The target was isoform 2 of calcium and integrin-binding family member 3, an EF-hand protein. Its site was a broad, largely hydrophobic surface formed by several helices and loops, with charged residues among them.

Target sequence: MGNKQTVFTHEQLEAYQDNPFRQRIAQVFSEDGDGHMTLDNFLDMFSVMSEMAPRDLKAYYAFKIYDFNNDDYICAWDLEQTVTKLTRGGLSAEEVSLVCEKVLDEADGDHDGRLSLEDFQNMILRAPDFLSTFHIRI

The starting design was a 67-residue minibinder with two helices: MSIKEKLKKYIEENSEEMKELVEELEKLLKEAEDEEDEEKIIEVFIKVFAYFFSTMILILLYYIISN

The two are predicted to dock like this:
């Protein structure tokens, strides 16, 4: 269990994993960007997740959620944090770095070490199985 | 376990949890009558949304690692 184990406490995991995504989601889909949503706004969110919504729209909202500072880029640090959170700390630091390198190799058209919205959308649109694998009846 | 196998496991776990939450959300939407019911809907829906996008990105990562 040495240094390769996840060291997050229960409190740290709750605050860390919930806050970035929950706040970002509420801000992205609220009418005023303030995170205050109506039932209709939530039904619109559900519509975005449906198979009827195009993949580039889904990619747009995913990008906005992970662009933590709203500068239209996901930097390498943000990407590493995102991968760590998605895997709940189950990947080693070396494994996280390898995944992030692969993502940048695949998607970073400018080779500037960060992902633009266009890079992100192109990556998702080029994944031919993505739409059929991803469709979950919601 | 390899990275690929770990990602596949996370995808499967998230998909099962999301299915259960979607079923709960559908029941809440049918029964919604007042603002208290709307607050419950919001809470459950944010969980569904978080699992949806987490699963979407995990599937993409799995694809990238596999190629």
């Amino acid at each position: 269990m040495g240094n390769k184990q996840t060291v997050f406490t229960h409190e740290q995991l709750e605050a860390y994993q919930d806050n970035p995504f929950r706040q970002r989601i509420a801000q992205v889909f609220s009418e005023d960007g303030d995170g205050h949503m109506t039932l209709d706004n939530f039904l619109d969110m559900f519509s975005v997740m449906s198979e009827m919504a195009p993949r580039d729209l889904k990619a747009y909202y995913a990008f906005k959620i992970y662009d933590f500072n709203n500068d239209d880029y996901i930097c390498a640090w943000d990407l590493e944090q995102t991968v760590t959170k998605l895997t709940r700390g189950g990947l080693s630091a070396e494994e996280v770095s390898l995944v992030c390198e692969k993502v940048l190799d695949e998607a970073d058209g400018d080779h500037d070490g960060r992902l633009s919205l266009e890079d992100f959308q192109n990556m998702i649109l080029r994944a031919p199985d993505f739409l059929s694998t991803f469709h979950i009846r919601i | 376990m390899s990275i690929k196998e770990k990602l596949k496991k996370y995808i499967e776990e998230n998909s099962e949890e999301m299915k259960e939450l979607v079923e709960e959300l559908e029941k809440l939407l049918k029964e919604a009558e007042d603002e208290e019911d709307e607050e419950k809907i919001i809470e459950v829906f944010i969980k569904v949304f978080a699992y949806f996008f987490s699963t979407m990105i995990l599937i993409l990562l799995y694809y990238i690692i596999s190629n």

All structures and binding effects described here, however believable, were computed rather than measured. Each variant was compared with the baseline, the best design up to that point, and mutations always refer to the binder.

## Variant 1

p.Phe49Glu + p.Phe52Leu was computed to be neutral. Binder Glu49 stayed against target Ile25, Met45 and Met49 but lost Phe29, while binder Leu52 traded target Lys58 for Ile136. Neither aromatic ring seemed essential.

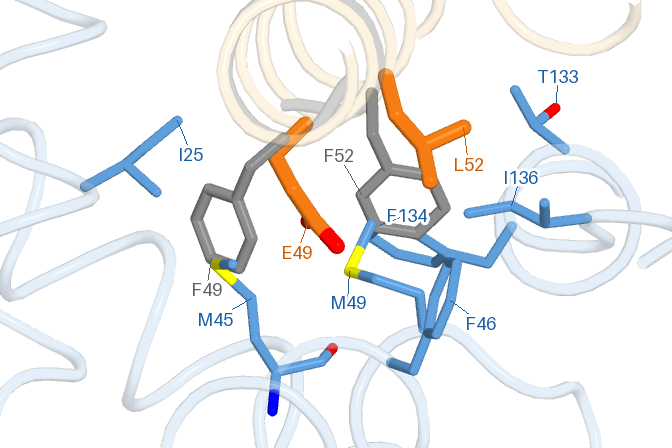
p.Phe49Glu + p.Phe52Leu near target Ile25, Met49 and Phe134, with old side chains gray, new ones orange and target residues blue. These views use one predicted model apiece and draw its polar contacts as dashes; the discussion ignores those that don't recur across predictions.

## Variant 2

p.Glu26Gln + p.Phe45Tyr also came out neutral. Binder Tyr45 kept the contacts with target Phe42, Met45, Phe46 and Met49, reached Ile138 and hydrogen-bonded to the Phe46 backbone. Binder Gln26 only grazed the target.

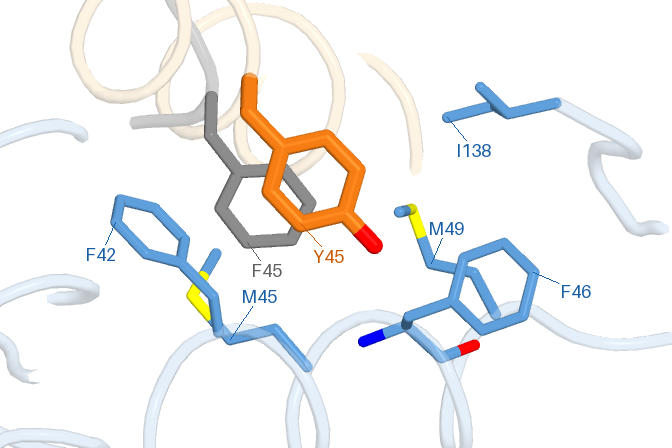
p.Phe45Tyr with target Phe42, Met45, Phe46, Met49 and Ile138.

## Variant 3

For p.Phe45Tyr + p.Ile57Val, the computed effect was negligible. Binder Tyr45 again reached target Ile138, and the shorter binder Val57 held target Tyr66 and Leu86 but lost Phe120. The starting design remained the baseline.

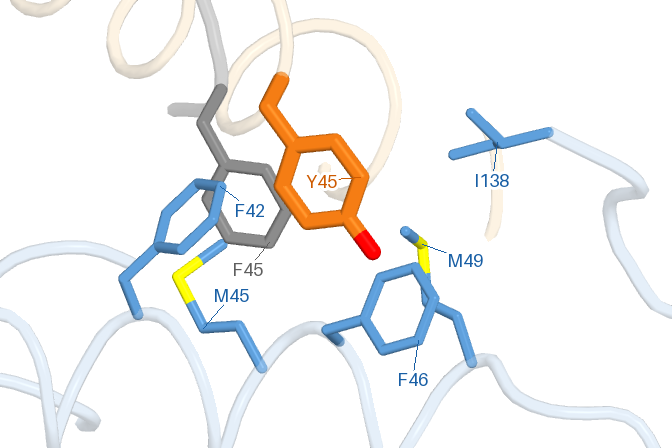
p.Phe45Tyr beside target Phe42, Phe46 and Ile138.

## Variant 4

p.Asn14Tyr + p.Thr55Ile was computed to be favorable and became the baseline. Where binder Asn14 had only brushed target Arg88, tyrosine lay against Leu86 and Arg88, hydrogen-bonding to the former's backbone and to the latter. Binder Ile55 settled against target Phe134, and binder Glu17 gained a salt bridge to target Arg88. Either longer side chain may have helped by filling a gap.

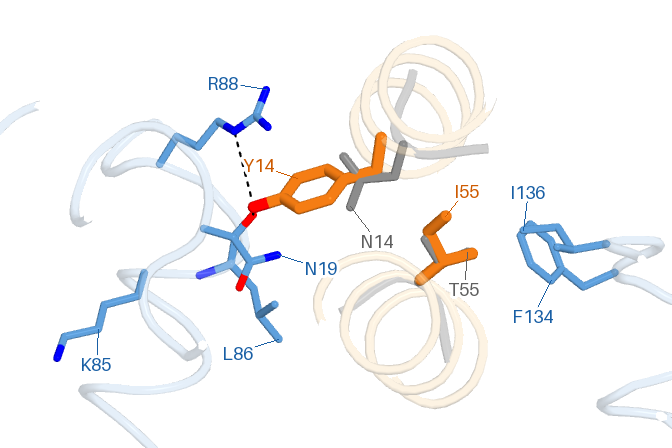
p.Asn14Tyr + p.Thr55Ile with target Leu86, Arg88 and Phe134.

## Variant 5

p.Ile3Ser + p.Tyr10Lys + p.Ile55Val + p.Ile64Val was computed to be unfavorable. Binder Ser3 hydrogen-bonded to target Glu95 but left Leu98 and Val99, and binder Lys10 lost the backbone hydrogen bond to target Thr87. The valines gave up target Phe134 and Met123, respectively. Reduced hydrophobic burial was a plausible cause.

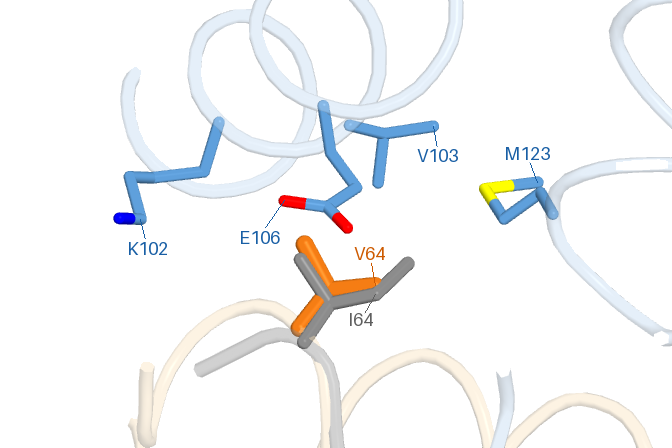
p.Ile64Val with target Lys102, Val103, Glu106 and Met123.

## Variant 6

p.Leu60Ala + p.Tyr63Arg made little computed difference. Binder Ala60 largely withdrew from target Met123 and Ile124. Binder Arg63 left target Ala127 for a salt bridge with Glu106, but sat near the like-charged Arg126, so gains and losses may have cancelled.

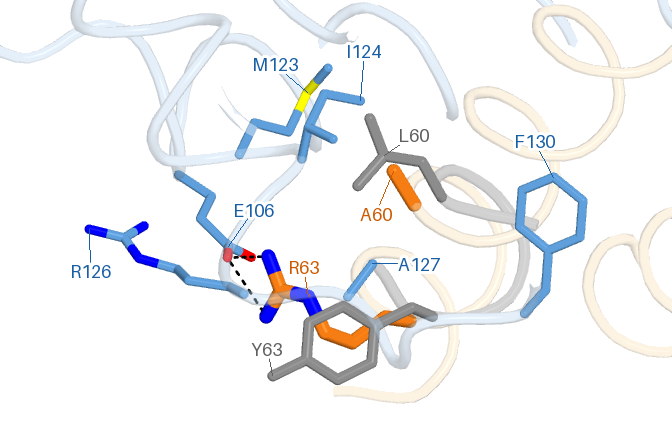
p.Leu60Ala + p.Tyr63Arg near target Glu106, Met123, Ile124 and Arg126.

## Variant 7

p.Tyr14Arg + p.Ser15Glu + p.Leu58Ile + p.Leu61Arg was computed to be strongly unfavorable. The complex could not be modelled reliably, so new contacts were unknown. Arginines replacing the binder residues beside target Arg88 and Val99 might have caused repulsion and buried a charge.

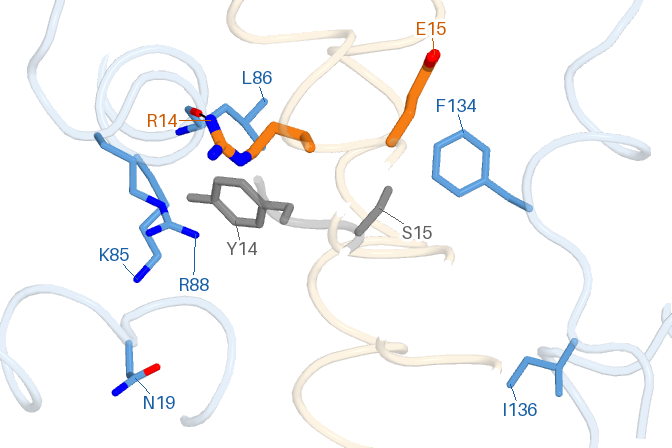
p.Tyr14Arg + p.Ser15Glu with target Lys85, Leu86 and Arg88.

## Variant 8

The computed effect of p.Ile3Met + p.Lys6Asn + p.Phe53Tyr + p.Met56Ile was unfavorable. Binder Met3 traded target Leu98 for Leu91, and binder Asn6 lost the salt bridge to target Glu95. Binder Tyr53 hydrogen-bonded to the target's Lys58 backbone but lost Val48 and Tyr61, perhaps because its hydroxyl fitted the pocket poorly. Binder position 56 made little contact either way.

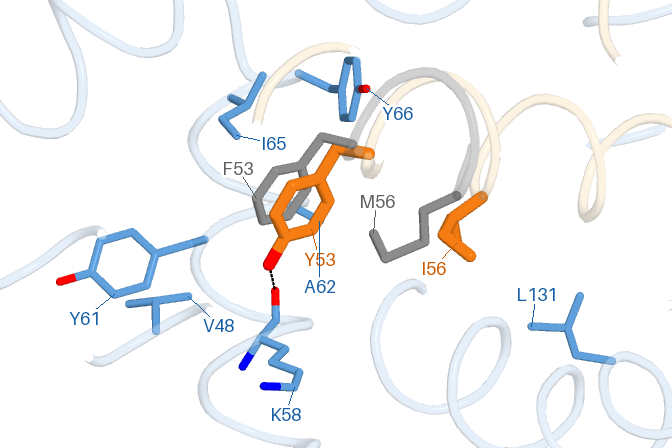
p.Phe53Tyr + p.Met56Ile among target Val48, Lys58, Tyr61, Ala62 and Ile65.

## Variant 9

p.Glu17Asp + p.Ala50Ser + p.Ile59Met + p.Tyr63Ile was computed to be neutral. Binder Asp17 preserved the salt bridge to target Arg88, and binder Ser50 hydrogen-bonded to target Asn19, although its neighbors lost hold of that residue. Binder Met59 lost target Phe134, while binder Ile63 moved onto target Pro128 and Phe130.

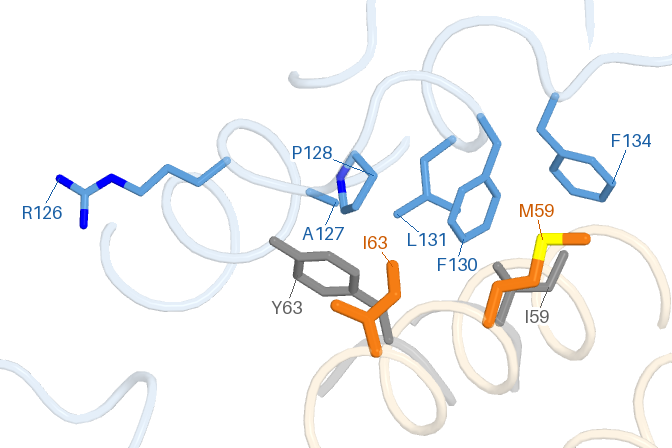
p.Ile59Met + p.Tyr63Ile by target Pro128, Phe130 and Phe134.

## Variant 10

p.Ile3Asn + p.Glu13Tyr + p.Glu17Gln + p.Phe49Tyr was computed to be highly unfavorable. Removing the binder's glutamates broke their salt bridges to target Arg88, and binder Tyr14 let go of it too. Binder Asn3 lost target Leu98. Binder Tyr49 kept its packing and hydrogen-bonded to the target's Met45 backbone, so the other losses looked the likelier cause.

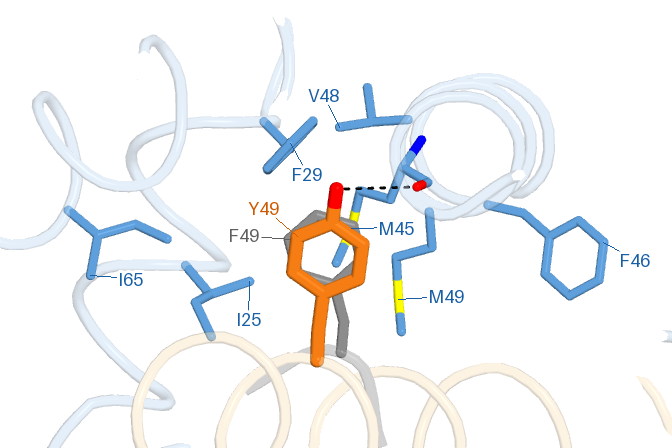
p.Phe49Tyr with target Ile25, Phe29, Met45 and Met49.

## Variant 11

p.Ile3Leu + p.Leu7Gly + p.Glu17Arg + p.Leu60Ile left the prediction essentially unchanged. Both leucine–isoleucine swaps preserved their packing, with binder Leu3 adding target Leu91, and binder Leu7 had had little contact to lose. Binder Arg17 paired with target Asp18 instead of Arg88, possibly an even exchange.

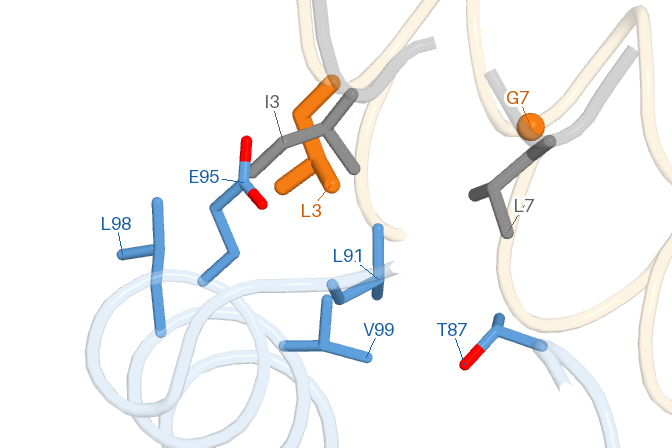
p.Ile3Leu + p.Leu7Gly near target Thr87, Leu91, Leu98 and Val99.

## Variant 12

p.Val22Thr + p.Phe49Ala + p.Ser54Ala + p.Tyr63Arg was computed to be favorable and was carried forward. Binder Ala49 lost target Phe29 and Val48, but binder Phe53 now reached target Phe29 and made a backbone hydrogen bond to Tyr66. Binder Ala54 gave up a hydrogen bond to target Asn19, and binder Thr22 and Arg63 contributed little contact. Smaller side chains may have let the helix seat better, though the contacts did not fully explain the gain.

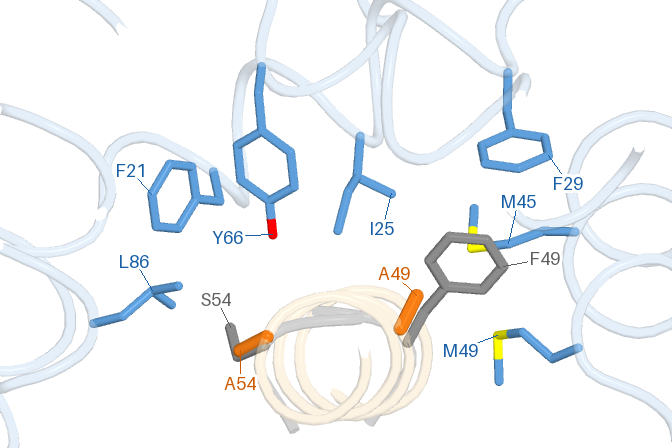
p.Phe49Ala + p.Ser54Ala with target Ile25, Phe29, Met45, Tyr66 and Leu86.

## Variant 13

p.Lys47Asp + p.Leu61Phe was computed to be neutral. Binder Asp47 exchanged target Tyr16 for a hydrogen bond to Asn19 and a salt bridge to Arg22. Binder Phe61 extended from target Val99 to Leu79, Val83 and Val103, while binder Ile3 lost target Val99. Why the added contacts brought no gain was unclear.

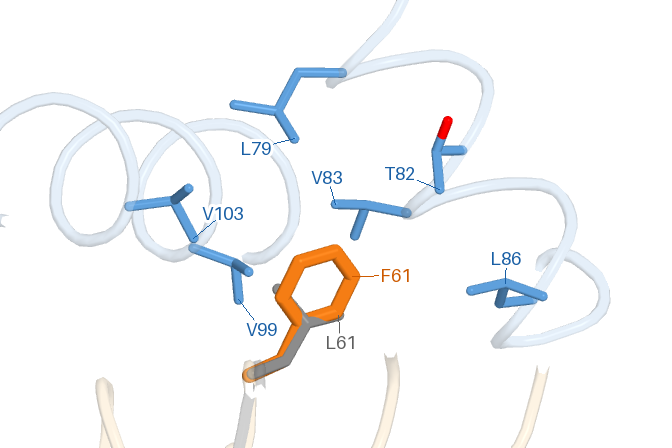
p.Leu61Phe among target Leu79, Val83, Val99 and Val103.

## Variant 14

p.Leu7Arg + p.Phe45Met + p.Arg63Gln + p.Ile64Leu was computed to be very unfavorable. No dependable binding mode emerged. Binder Phe45 and Ile64 had been well packed, against target Phe42 and Phe46 and against Val103 and Met123 respectively, which made them suspects without proving either responsible.

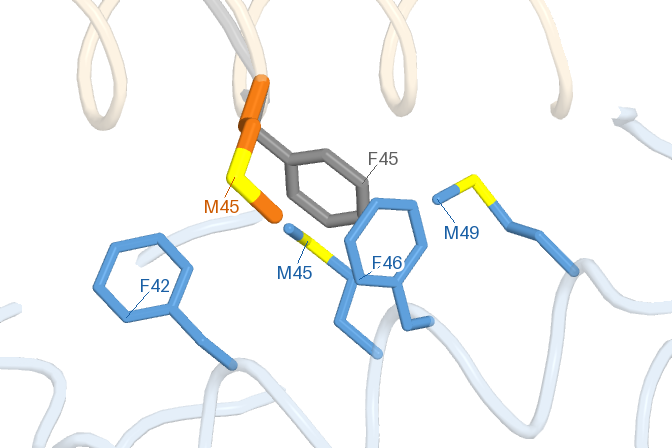
p.Phe45Met with target Phe42, Met45, Phe46 and Met49.

## Variant 15

p.Ala50Gln + p.Ile57Thr + p.Leu60Ala + p.Leu61Phe was computed to be favorable, giving a new baseline. Binder Gln50 reached target Phe21 and hydrogen-bonded to Asn19. Binder Thr57 lost target Phe120 but hydrogen-bonded to Tyr66. Binder Ala60 retained only target Met123, while binder Phe61 moved from target Val99 to Val83, Val103 and Met123. The last two mutations had each appeared in neutral variants, so the gain may have come from the new hydrogen bonds or from smaller neighbors making room for the ring.

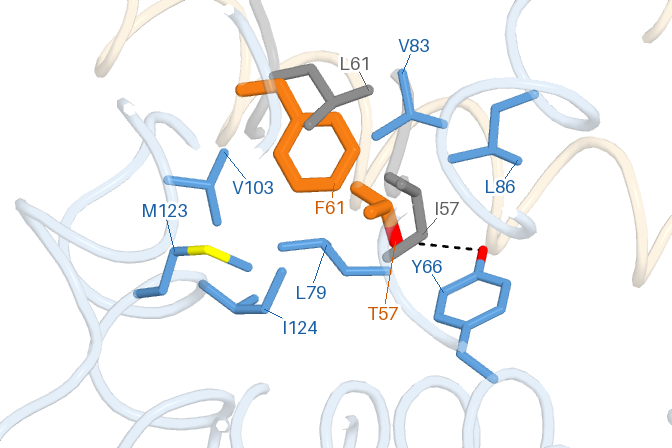
p.Ile57Thr + p.Leu61Phe with target Tyr66, Val83, Leu86, Val103 and Met123.

## Variant 16

The computed result for p.Tyr14Ala + p.Ile42Phe + p.Ile46Leu + p.Phe52Val was neutral. Binder Ala14 left target Leu86 and Arg88, the salt bridges to Arg88 disappeared, and binder Val52 lost target Phe130, Leu131 and Phe134. New packing may have compensated: binder Phe42 met target Met37 and Phe42, and binder Leu46 reached target Met45.

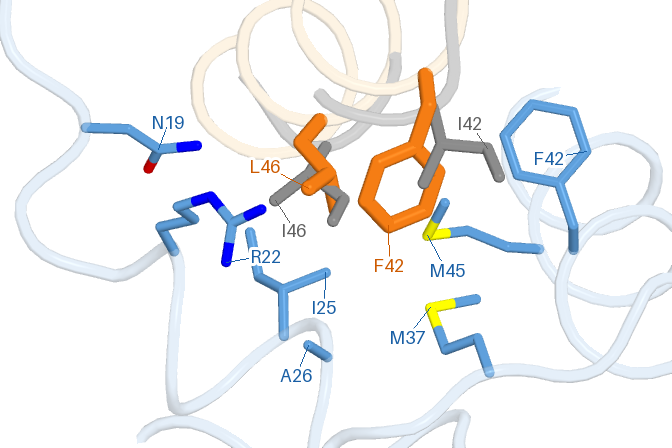
p.Ile42Phe + p.Ile46Leu near target Arg22, Ile25, Met37, Phe42 and Met45.

## Variant 17

p.Ile3Phe + p.Tyr14Lys + p.Ala60Ser + p.Ile65Asp was computed to be sharply unfavorable. Binder Phe3 shifted to target Leu91 and Val99, and binder Ser60 stayed on target Met123. Binder Lys14 lost target Leu86 and put positive charge beside Arg88, while binder Asp65 traded packing on target Val99 and Lys102 for a salt bridge to Lys102. Repulsion and lost burial probably outweighed that bridge.

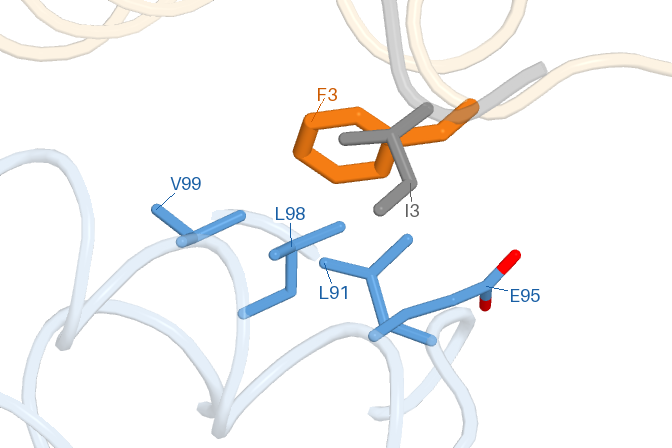
p.Ile3Phe with target Leu91, Glu95, Leu98 and Val99.

## Variant 18

p.Lys6Arg + p.Glu26Lys + p.Ala60Pro + p.Phe61Tyr was computed to be unfavorable. Binder Arg6 kept the salt bridge to target Glu95, and binder Lys26 made no lasting contact. Binder Pro60 added target Ile124 and Ala127 and binder Tyr61 kept the ring's partners, but binder Thr57 lost its hydrogen bond to target Tyr66. Proline may have distorted the helix, or the hydroxyl may have been costly to bury.

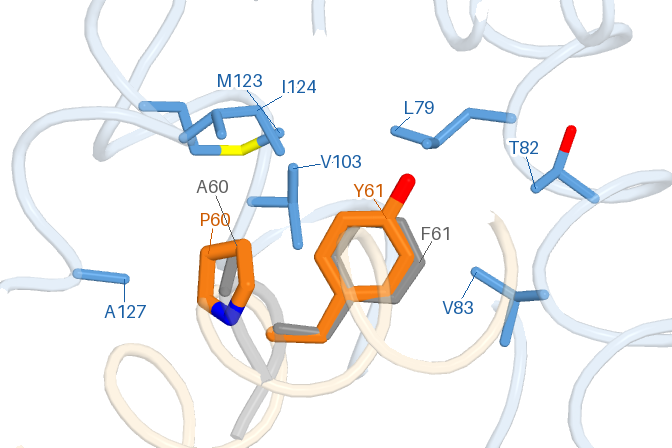
p.Ala60Pro + p.Phe61Tyr with target Val83, Val103, Met123 and Ile124.

## The resulting design

The best design overall was variant 15, which carried the mutations of variants 4 and 12. Its predicted binding was far better than the starting design's, with a confidently modelled interface.

Final sequence: MSIKEKLKKYIEEYSEEMKELTEELEKLLKEAEDEEDEEKIIEVFIKVAQYFFAIMTLIAFYRIISN

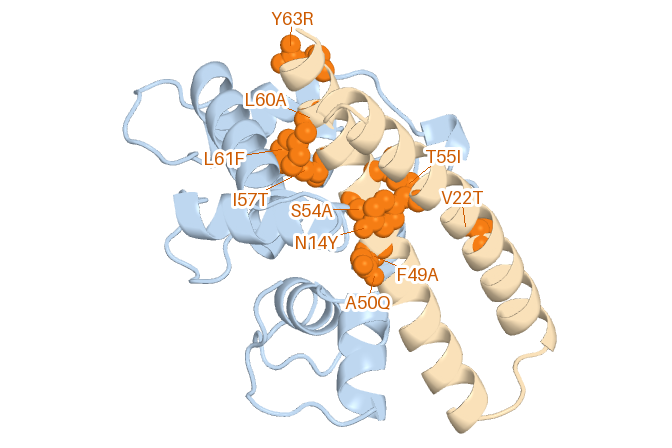
The final complex, with the target pale blue, the binder pale orange and side chains that differ from the start as orange spheres.

Since mutations came in groups, lessons about single positions remained inferences. The predictions favored a mostly hydrophobic second helix: an aromatic at binder 45 against target Phe42 and Phe46, phenylalanine at binder 53 against target Tyr61 and Ala62, and nonpolar bulk at binder 61, 64 and 65 against target Val83, Val99, Val103 and Met123. Alanine sufficed at binder 49, 54 and 60, while binder Gln50 and Thr57 offered hydrogen bonds to target Asn19 and Tyr66.

On the first helix, they favored an aliphatic residue at binder 3, a basic one at binder 6 facing target Glu95, and binder Tyr14 with acidic neighbors around target Arg88, although that last cluster was dispensable when packing grew elsewhere. They weighed against positive charge at binder 14, polar residues at binder 3, charges at binder 61 or 65, tyrosine at binder 53 or 61, and proline within the second helix.